# Reading a minibinder's interface with a helical bundle

The surface covered by this 69-residue minibinder lay on the helices of a four helix bundle protein from Chloroflexota. It mixed aromatic rings with positively charged and polar side chains. All structures here were computed, and every verdict rested on predicted interface scores, with no affinity measured.

Target: MGTSLEELRMLQDAEQVADNIWNEIVAWDTFAQKVVGEQLARAVDSVGANIAEAFGRFHYGEKLRFLYYARGSLFETKYWLNRSLSRQLMTSEQKQTYARRLDGIARQINAFAASLKSQRQHHTGQTIREPDEMYITNNLQSPISESPIPESPISESPVLLAPTKERNEFL

Starting binder: MRSIRDFFRDFLEERGLSADEVPDFEEVVDAFERLARSGDQEAQELARRVLRRHGLDPDEAFDAFLDFI

Computed backbone of the complex, before any changes:
């Protein structure tokens, strides 16, 4: 119950900050949009995309993986916000406002992840399982820093997915 | 905090640890640098493992680091 509401608020916050940053980018000249704006927009949109993906997944491990992807996208977004400030595409005040919003989302991600870990521990302790579940959930192939795969350039985000955390012992 | 290395040293000291007492100190610094540059998921997982090995809360560290950058 609270998990779904928390997830919706988290997603709404991520979408709002992304839309606000989009409004900044559309005012930039074409060169800045191409060199900085595309990377910044992709990174911040990936925050919400990964949160939404976590919401749509059934299993705790898959949900946690996508929440961690969202956190990675938050780091990447801050990188490009810093580049935007350094190149005078944003004021220090604007950059700081967006950074504080992103920090808030990160705290929401951590709170939600902690709740999921607690729920998973209770289920594991009760040895609750379904016959098919363990085989299917371990085959998670996660994209890179941004969830949707663009044919447009994965130009920088190295996709070094952790070895499947389901592959390890778990329990 | 001026650099990622200084950030992590300070983070450890606030928690009663010296950087010289953490053999994996440089490994975590490198992971934080990769994370800050690209959101690297392998770096995030590596840092998580090392931080837990030393009794540190990875999510607390990531929040502090996100705020630092």
């Amino acid at each position: 119950m609270g998990t779904s509401l928390e997830e919706l608020r988290m997603l709404q916050d991520a979408e709002q900050v992304a839309d606000n940053i989009w409004n900044e980018i559309v005012a930039w000249d074409t060169f800045a949009q191409k060199v900085v704006g595309e990377q910044l927009a992709r990174a911040v949109d990936s925050v919400g995309a990964n949160i939404a993906e976590a919401f749509g997944r059934f299993h705790y491990g898959e949900k946690l993986r996508f929440l961690y992807y969202a956190r990675g996208s938050l780091f990447e977004t801050k990188y490009w916000l810093n580049r935007s400030l350094s190149r005078q595409l944003m004021t220090s005040e604007q950059k700081q406002t967006y950074a504080r919003r992103l920090d808030g989302i990160a705290r929401q991600i951590n709170a939600f992840a902690a709740s999921l870990k607690s729920q998973r521990q209770h289920h594991t302790g009760q040895t609750i399982r379904e016959p098919d579940e363990m085989y299917i959930t371990n085959n998670l192939q996660s994209p890179i820093s941004e969830s949707p795969i663009p044919e447009s350039p994965i130009s920088e985000s190295p996709v070094l997915l952790a070895p499947t955390k389901e592959r390890n012992e778990f329990l | 905090m001026r650099s990622i290395r200084d950030f992590f040293r300070d983070f450890l000291e606030e928690r009663g640890l010296s950087a010289d007492e953490v053999p994996d100190f440089e490994e975590v610094v490198d992971a934080f640098e990769r994370l800050a540059r690209s959101g690297d998921q392998e770096a995030q997982e590596l840092a998580r493992r090392v931080l837990r090995r030393h009794g540190l809360d990875p999510d607390e560290a990531f929040d502090a680091f996100l705020d630092f950058i």

The binder's Leu35, Phe62, Phe65, Leu66 and Ile69 gathered around target Phe75. Its helix 3 met target Tyr68 and Tyr69, while its Asp59 formed salt bridges with target Arg71 and Lys117. Each variant carried swaps in the binder and was compared with the parent, the best design up to that point.

## Around target Phe75

The first variant combined Q41F, L66N and I69M, for a large predicted loss. In the parent, binder Gln41 lay against target Tyr69, Leu66 against target Leu74, Phe75 and Lys78, and Ile69 against the last two. The variant could not be docked reliably. A polar asparagine in that greasy cluster was a plausible cause, though the swaps were not separated.

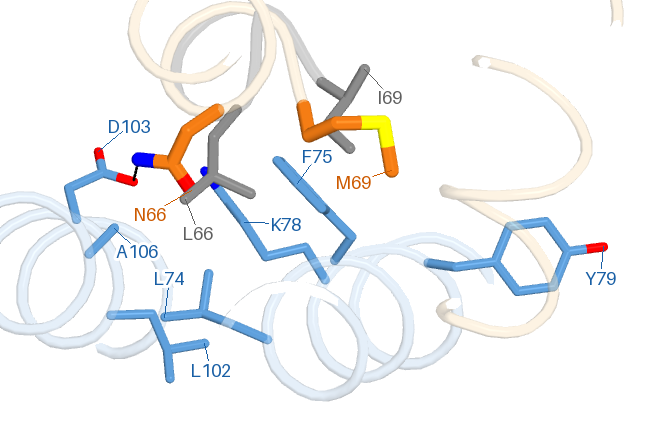
L66N and I69M near target Leu74, Phe75 and Lys78, with old side chains gray, new ones orange and target residues blue. The close-ups each come from a single predicted structure, whose polar contacts are dashed; the text goes by what most predictions agree on, which may be fewer bonds.

G39A, E42D and I69Q together were far inferior by the score, leaving the binder's placement uncertain. Binder Gly39 had only grazed target Gly72, Phe75 and Glu76, and Glu42 had no lasting contact. Crowding at 39 or polarity at 69 could have been responsible.

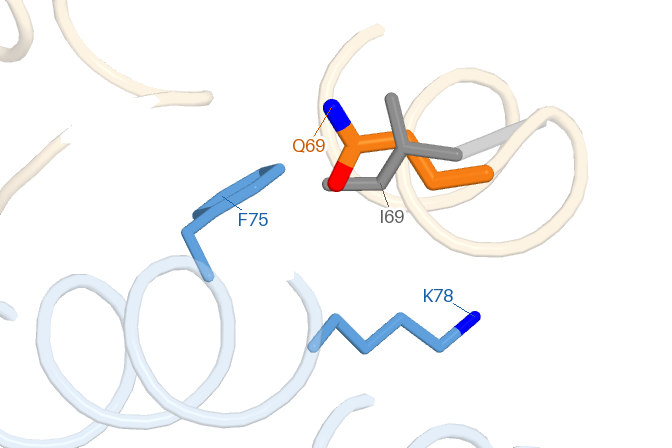
I69Q beside target Phe75 and Lys78, with the variant overlaid on the parent's pose.

S38K alone brought a large predicted loss. The binder's loop residue Ser38 had just brushed target Glu76. Lysine might have paired with that acid, yet no dependable complex emerged, and so light a contact did not explain why.

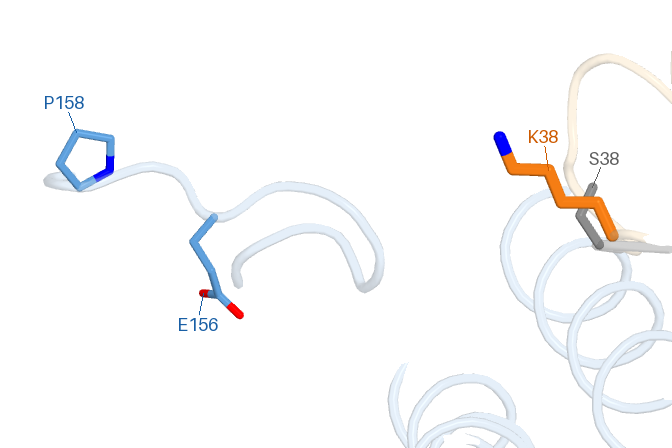
S38K with target Glu156 and Pro158.

With F65N, the predicted loss was again large. Binder Phe65 had rested against target Phe75, and the asparagine variant found no convincing position. A small amide was probably a poor substitute for a broad nonpolar ring.

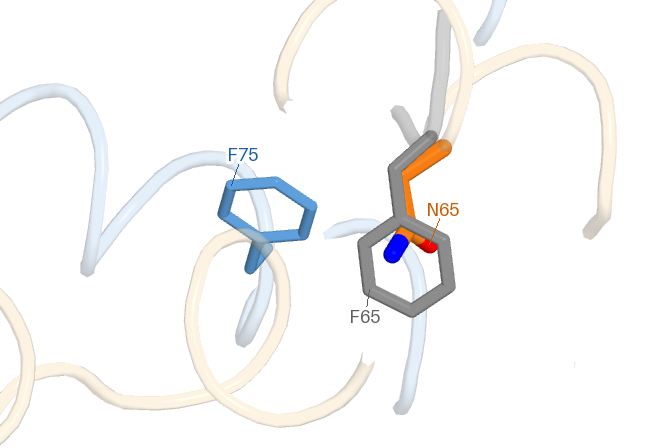
F65N near target Phe75, superimposed on the parent's pose.

## From target Tyr69 to Tyr79

Q41N was superior by the score and became the parent. Like glutamine, asparagine on binder helix 3 lay against target Tyr69, but the binder shifted and its Arg48 gained a hydrogen bond to target Tyr68. Shortening the side chain by one carbon may have let the helix settle more favorably.

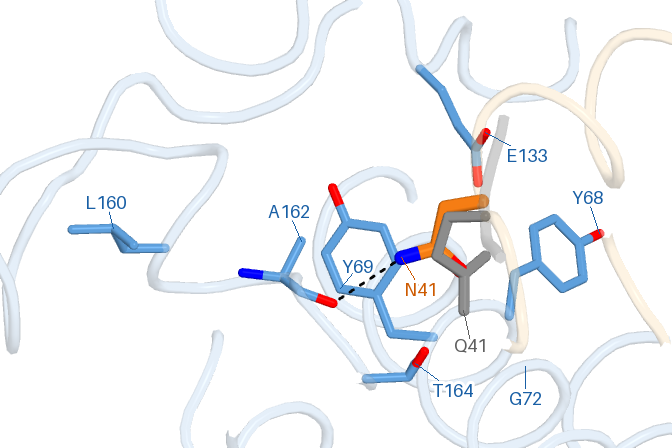
Q41N among target Tyr68, Tyr69 and Gly72.

A large predicted loss followed R37D, on binder helix 2. Both side chains only skimmed target Tyr79, but the binder moved and the bond from its Arg48 to target Tyr68 disappeared. The charge reversal may have acted through overall positioning, since the local contact hardly changed.

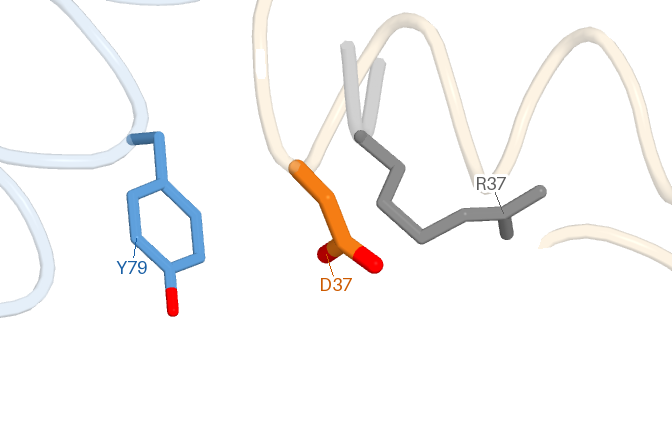
R37D beside target Tyr79.

L66Y proved far inferior by the score. Binder Leu66, on helix 4, had fitted against target Leu74, Phe75 and Lys78, with a backbone hydrogen bond to the lysine. Tyrosine gave no trustworthy arrangement. Taken with the earlier asparagine variant, this suggested a site needing both nonpolar character and the right size.

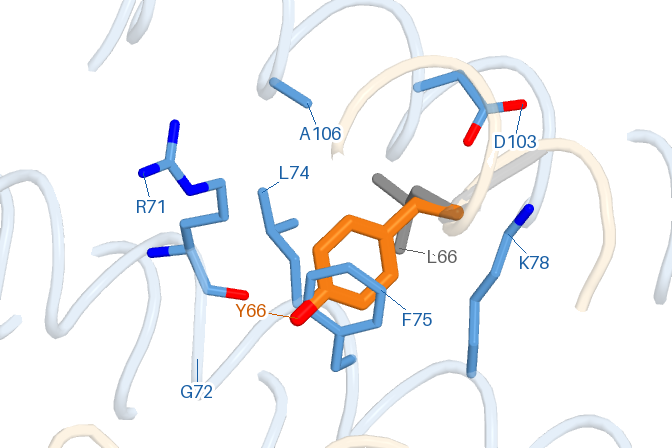
L66Y near target Leu74, Phe75 and Lys78, overlaid on the parent's pose.

G39H also produced a large predicted loss. Glycine had let the binder's loop pass close to target Gly72, Phe75 and Glu76, whereas histidine left the docking unresolved. Any side chain here might have crowded the target or strained the turn, which would also fit the earlier alanine variant.

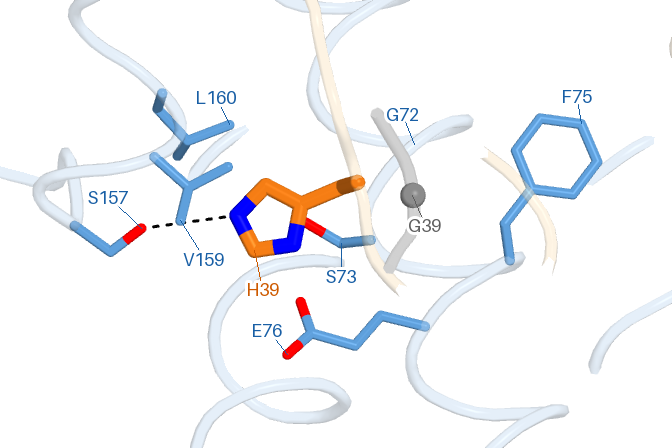
G39H near target Gly72, Phe75 and Glu76.

The score placed N41E far below the parent. Glutamate still touched target Tyr69, but the binder shifted and its Arg48 lost the hydrogen bond to target Tyr68. Glutamine and glutamate had now both trailed asparagine, suggesting that a short, neutral side chain suited this spot.

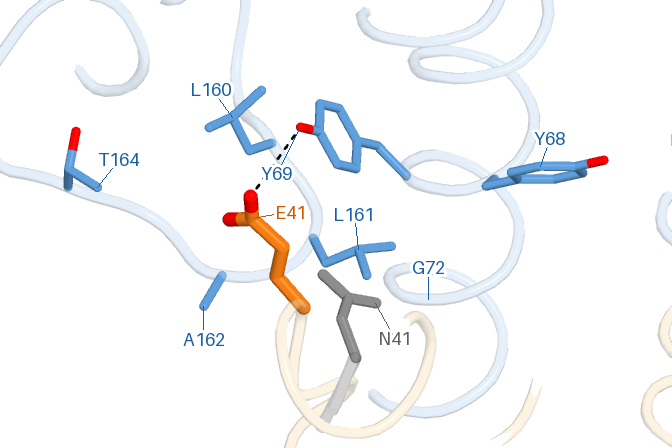
N41E among target Tyr68, Tyr69 and Gly72.

## Between target Tyr68 and Asn110

L35K, R48Q and D63S together gave a predicted loss. Binder residue 35 moved from target Phe75 to Gly72. Gln48 scarcely reached target Tyr68, giving up arginine's hydrogen bond there and its salt bridge to target Glu130, while Ser63 kept the bond to target Asn110.

The repositioned binder made new polar contacts, including a salt bridge from its Glu45 to target Arg65. However, its Ile69 left target Phe75, and its Gln44 lost both packing on target Tyr68 and a bond to Arg71. Reduced coverage of the rings may have outweighed the additions, but no single swap could be blamed.

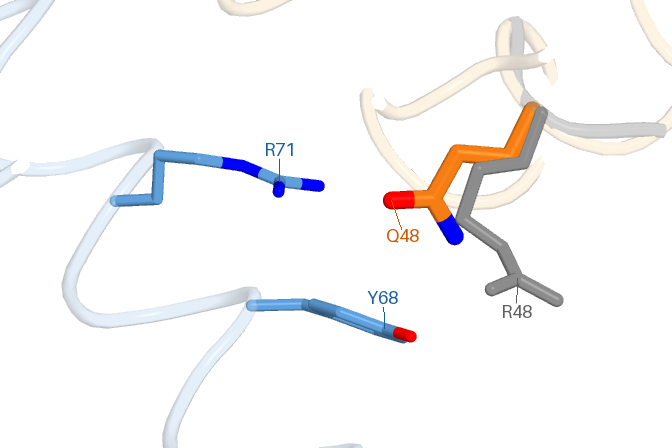
R48Q near target Tyr68 and Arg71, with the old binder overlaid on the new pose.

D63N delivered a large predicted gain and was carried forward. Binder Asp63 had hydrogen-bonded to target Asn110, whereas Asn63 sat against target Ala106 and bonded to its backbone. An amide can donate a hydrogen bond to a backbone carbonyl, which a charged aspartate cannot, and this probably helped. Binder Glu45 and Arg48 also picked up contact with target Asp132.

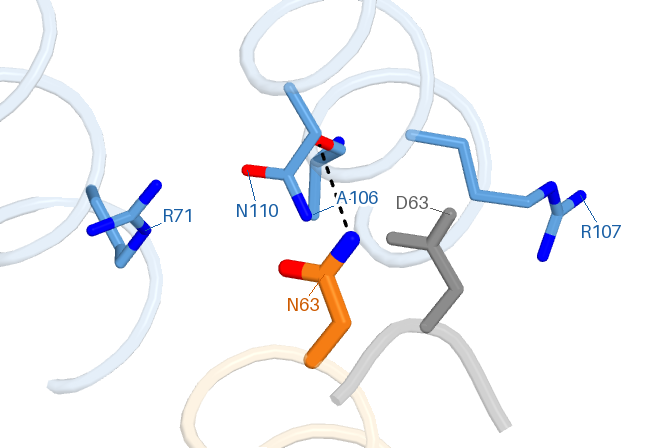
D63N with target Ala106, Arg107 and Asn110.

Combining G39L, N41R and E45H caused a large predicted loss. The swaps replaced the binder's loop glycine, its asparagine against target Tyr69 and its glutamate against target Asp132, and no credible complex remained. Added bulk at 39 or 41 fitted the earlier results, although neither was isolated here.

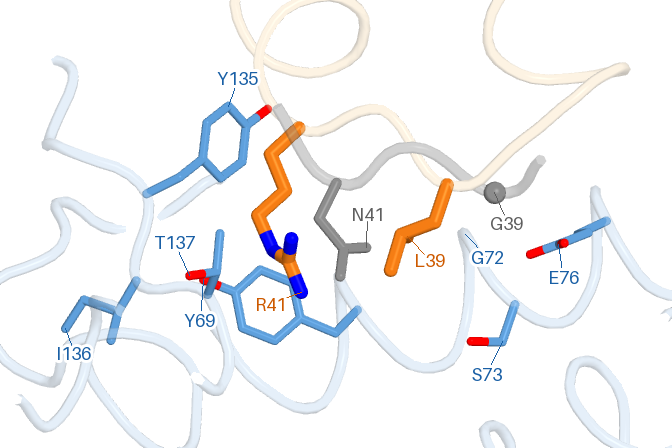
N41R and G39L near target Tyr69, Gly72 and Glu76.

## The binder's N-terminal region

S3T left the score essentially level, and the parent was retained. Neither serine nor threonine made steady contact with the target. Binder Glu45 and Arg48 lost touch with target Asp132, and Arg48 lost its salt bridge to target Glu130, hinting that these contacts counted for little.

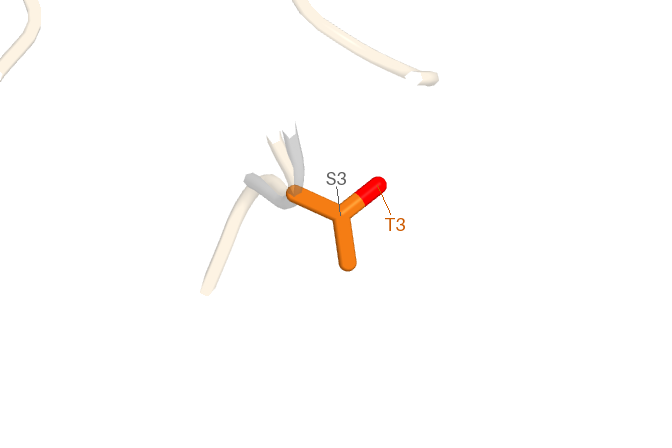
S3T, with the old binder overlaid on the new pose and no target residue close enough to draw.

E13R, on binder helix 1, was far inferior by the score. Neither side chain engaged the target, yet the binder shifted. Its Arg37 settled against target Tyr79, its Asn63 let go of target Ala106, and its Arg52 lost a salt bridge to target Glu133. The contacts did not reveal how this remote charge reversal moved the interface.

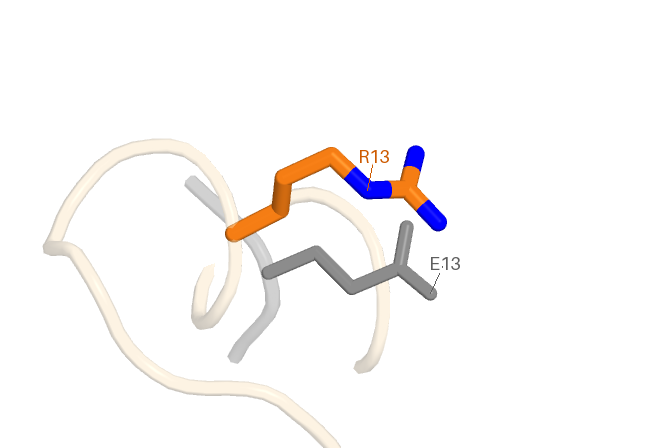
E13R, with no target residue near enough to be shown.

## Along target Arg71 and Lys78

R37M, L66D and D67S amounted to a large predicted loss, with no reliable docking. Binder Arg37 had been marginal at target Tyr79, and Asp67 had sat near the similarly charged target Asp103. Any relief from removing that repulsion was perhaps overwhelmed by putting a charge in Leu66's nonpolar site.

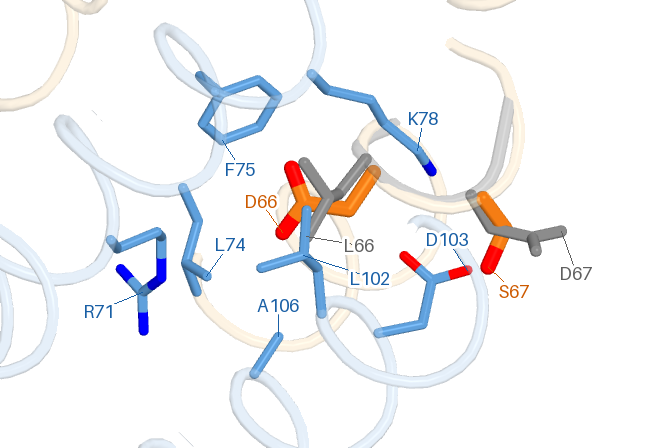
L66D and D67S near target Leu74, Phe75, Lys78 and Asp103, superimposed on the parent's pose.

S3T, R48M and F62L jointly yielded a predicted gain and were kept. Binder Thr3 stayed clear of the target. Met48 preserved packing on target Tyr68 while shedding arginine's hydrogen bond to it, its contacts with target Glu130 and Asp132, and its unfavorable nearness to target Arg71 and Lys117. Leu62 kept contact with target Arg71 but no longer reached Phe75, and binder Arg52 lost its bridge to target Glu133.

Covering the tyrosine without a positive charge may have helped, which would fit with neutral Gln48 hardly touching the ring in an inferior variant. Still, neither R48M nor F62L was tested alone.

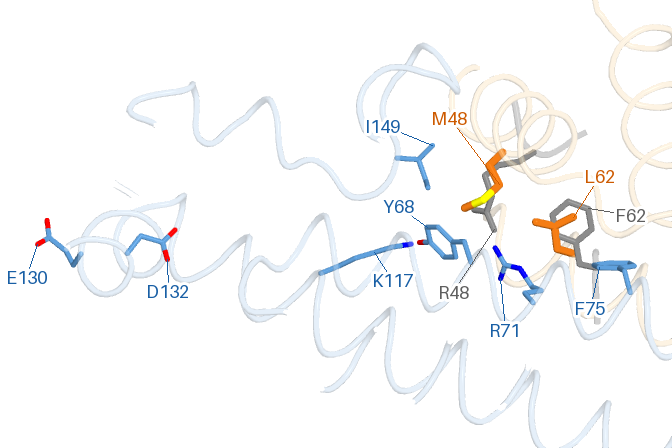
R48M and F62L with target Tyr68, Arg71, Phe75 and Lys117.

## What the target wanted

This last variant was the best overall, far superior to the start by the score and with a confidently predicted interface. It carried S3T, Q41N, R48M, F62L and D63N.

Final binder: MRTIRDFFRDFLEERGLSADEVPDFEEVVDAFERLARSGDNEAQELAMRVLRRHGLDPDEALNAFLDFI

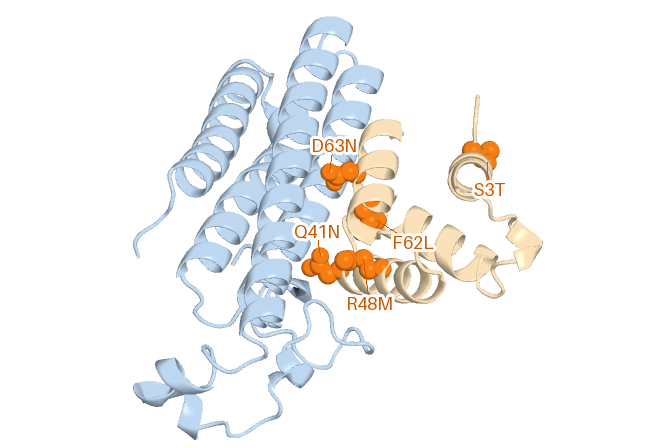
The final complex, with the target pale blue, the binder pale orange and side chains that differ from the start as orange spheres.

The predictions favored nonpolar cover for target Phe75, supplied by binder Leu35, Phe65, Leu66 and Ile69, with single swaps supporting phenylalanine at 65 and leucine at 66. They also favored short, neutral amides at binder 41, against target Tyr69, and at 63, where the final asparagine bonded to both target Ala106 and Asn110.

Binder Met48 on target Tyr68 and Leu62 on target Arg71 were supported only in combination. Binder Gln44, bonded to target Tyr68 and Arg71, and Asp59, bridging target Arg71 and Lys117, supplied polar anchors but were never varied.

The changes to avoid, by these predictions, were polar or oversized residues in the Phe75 cluster, lysine at binder 38, a side chain at 39, acids at 41 or 63, and charge reversals at 13 or 37.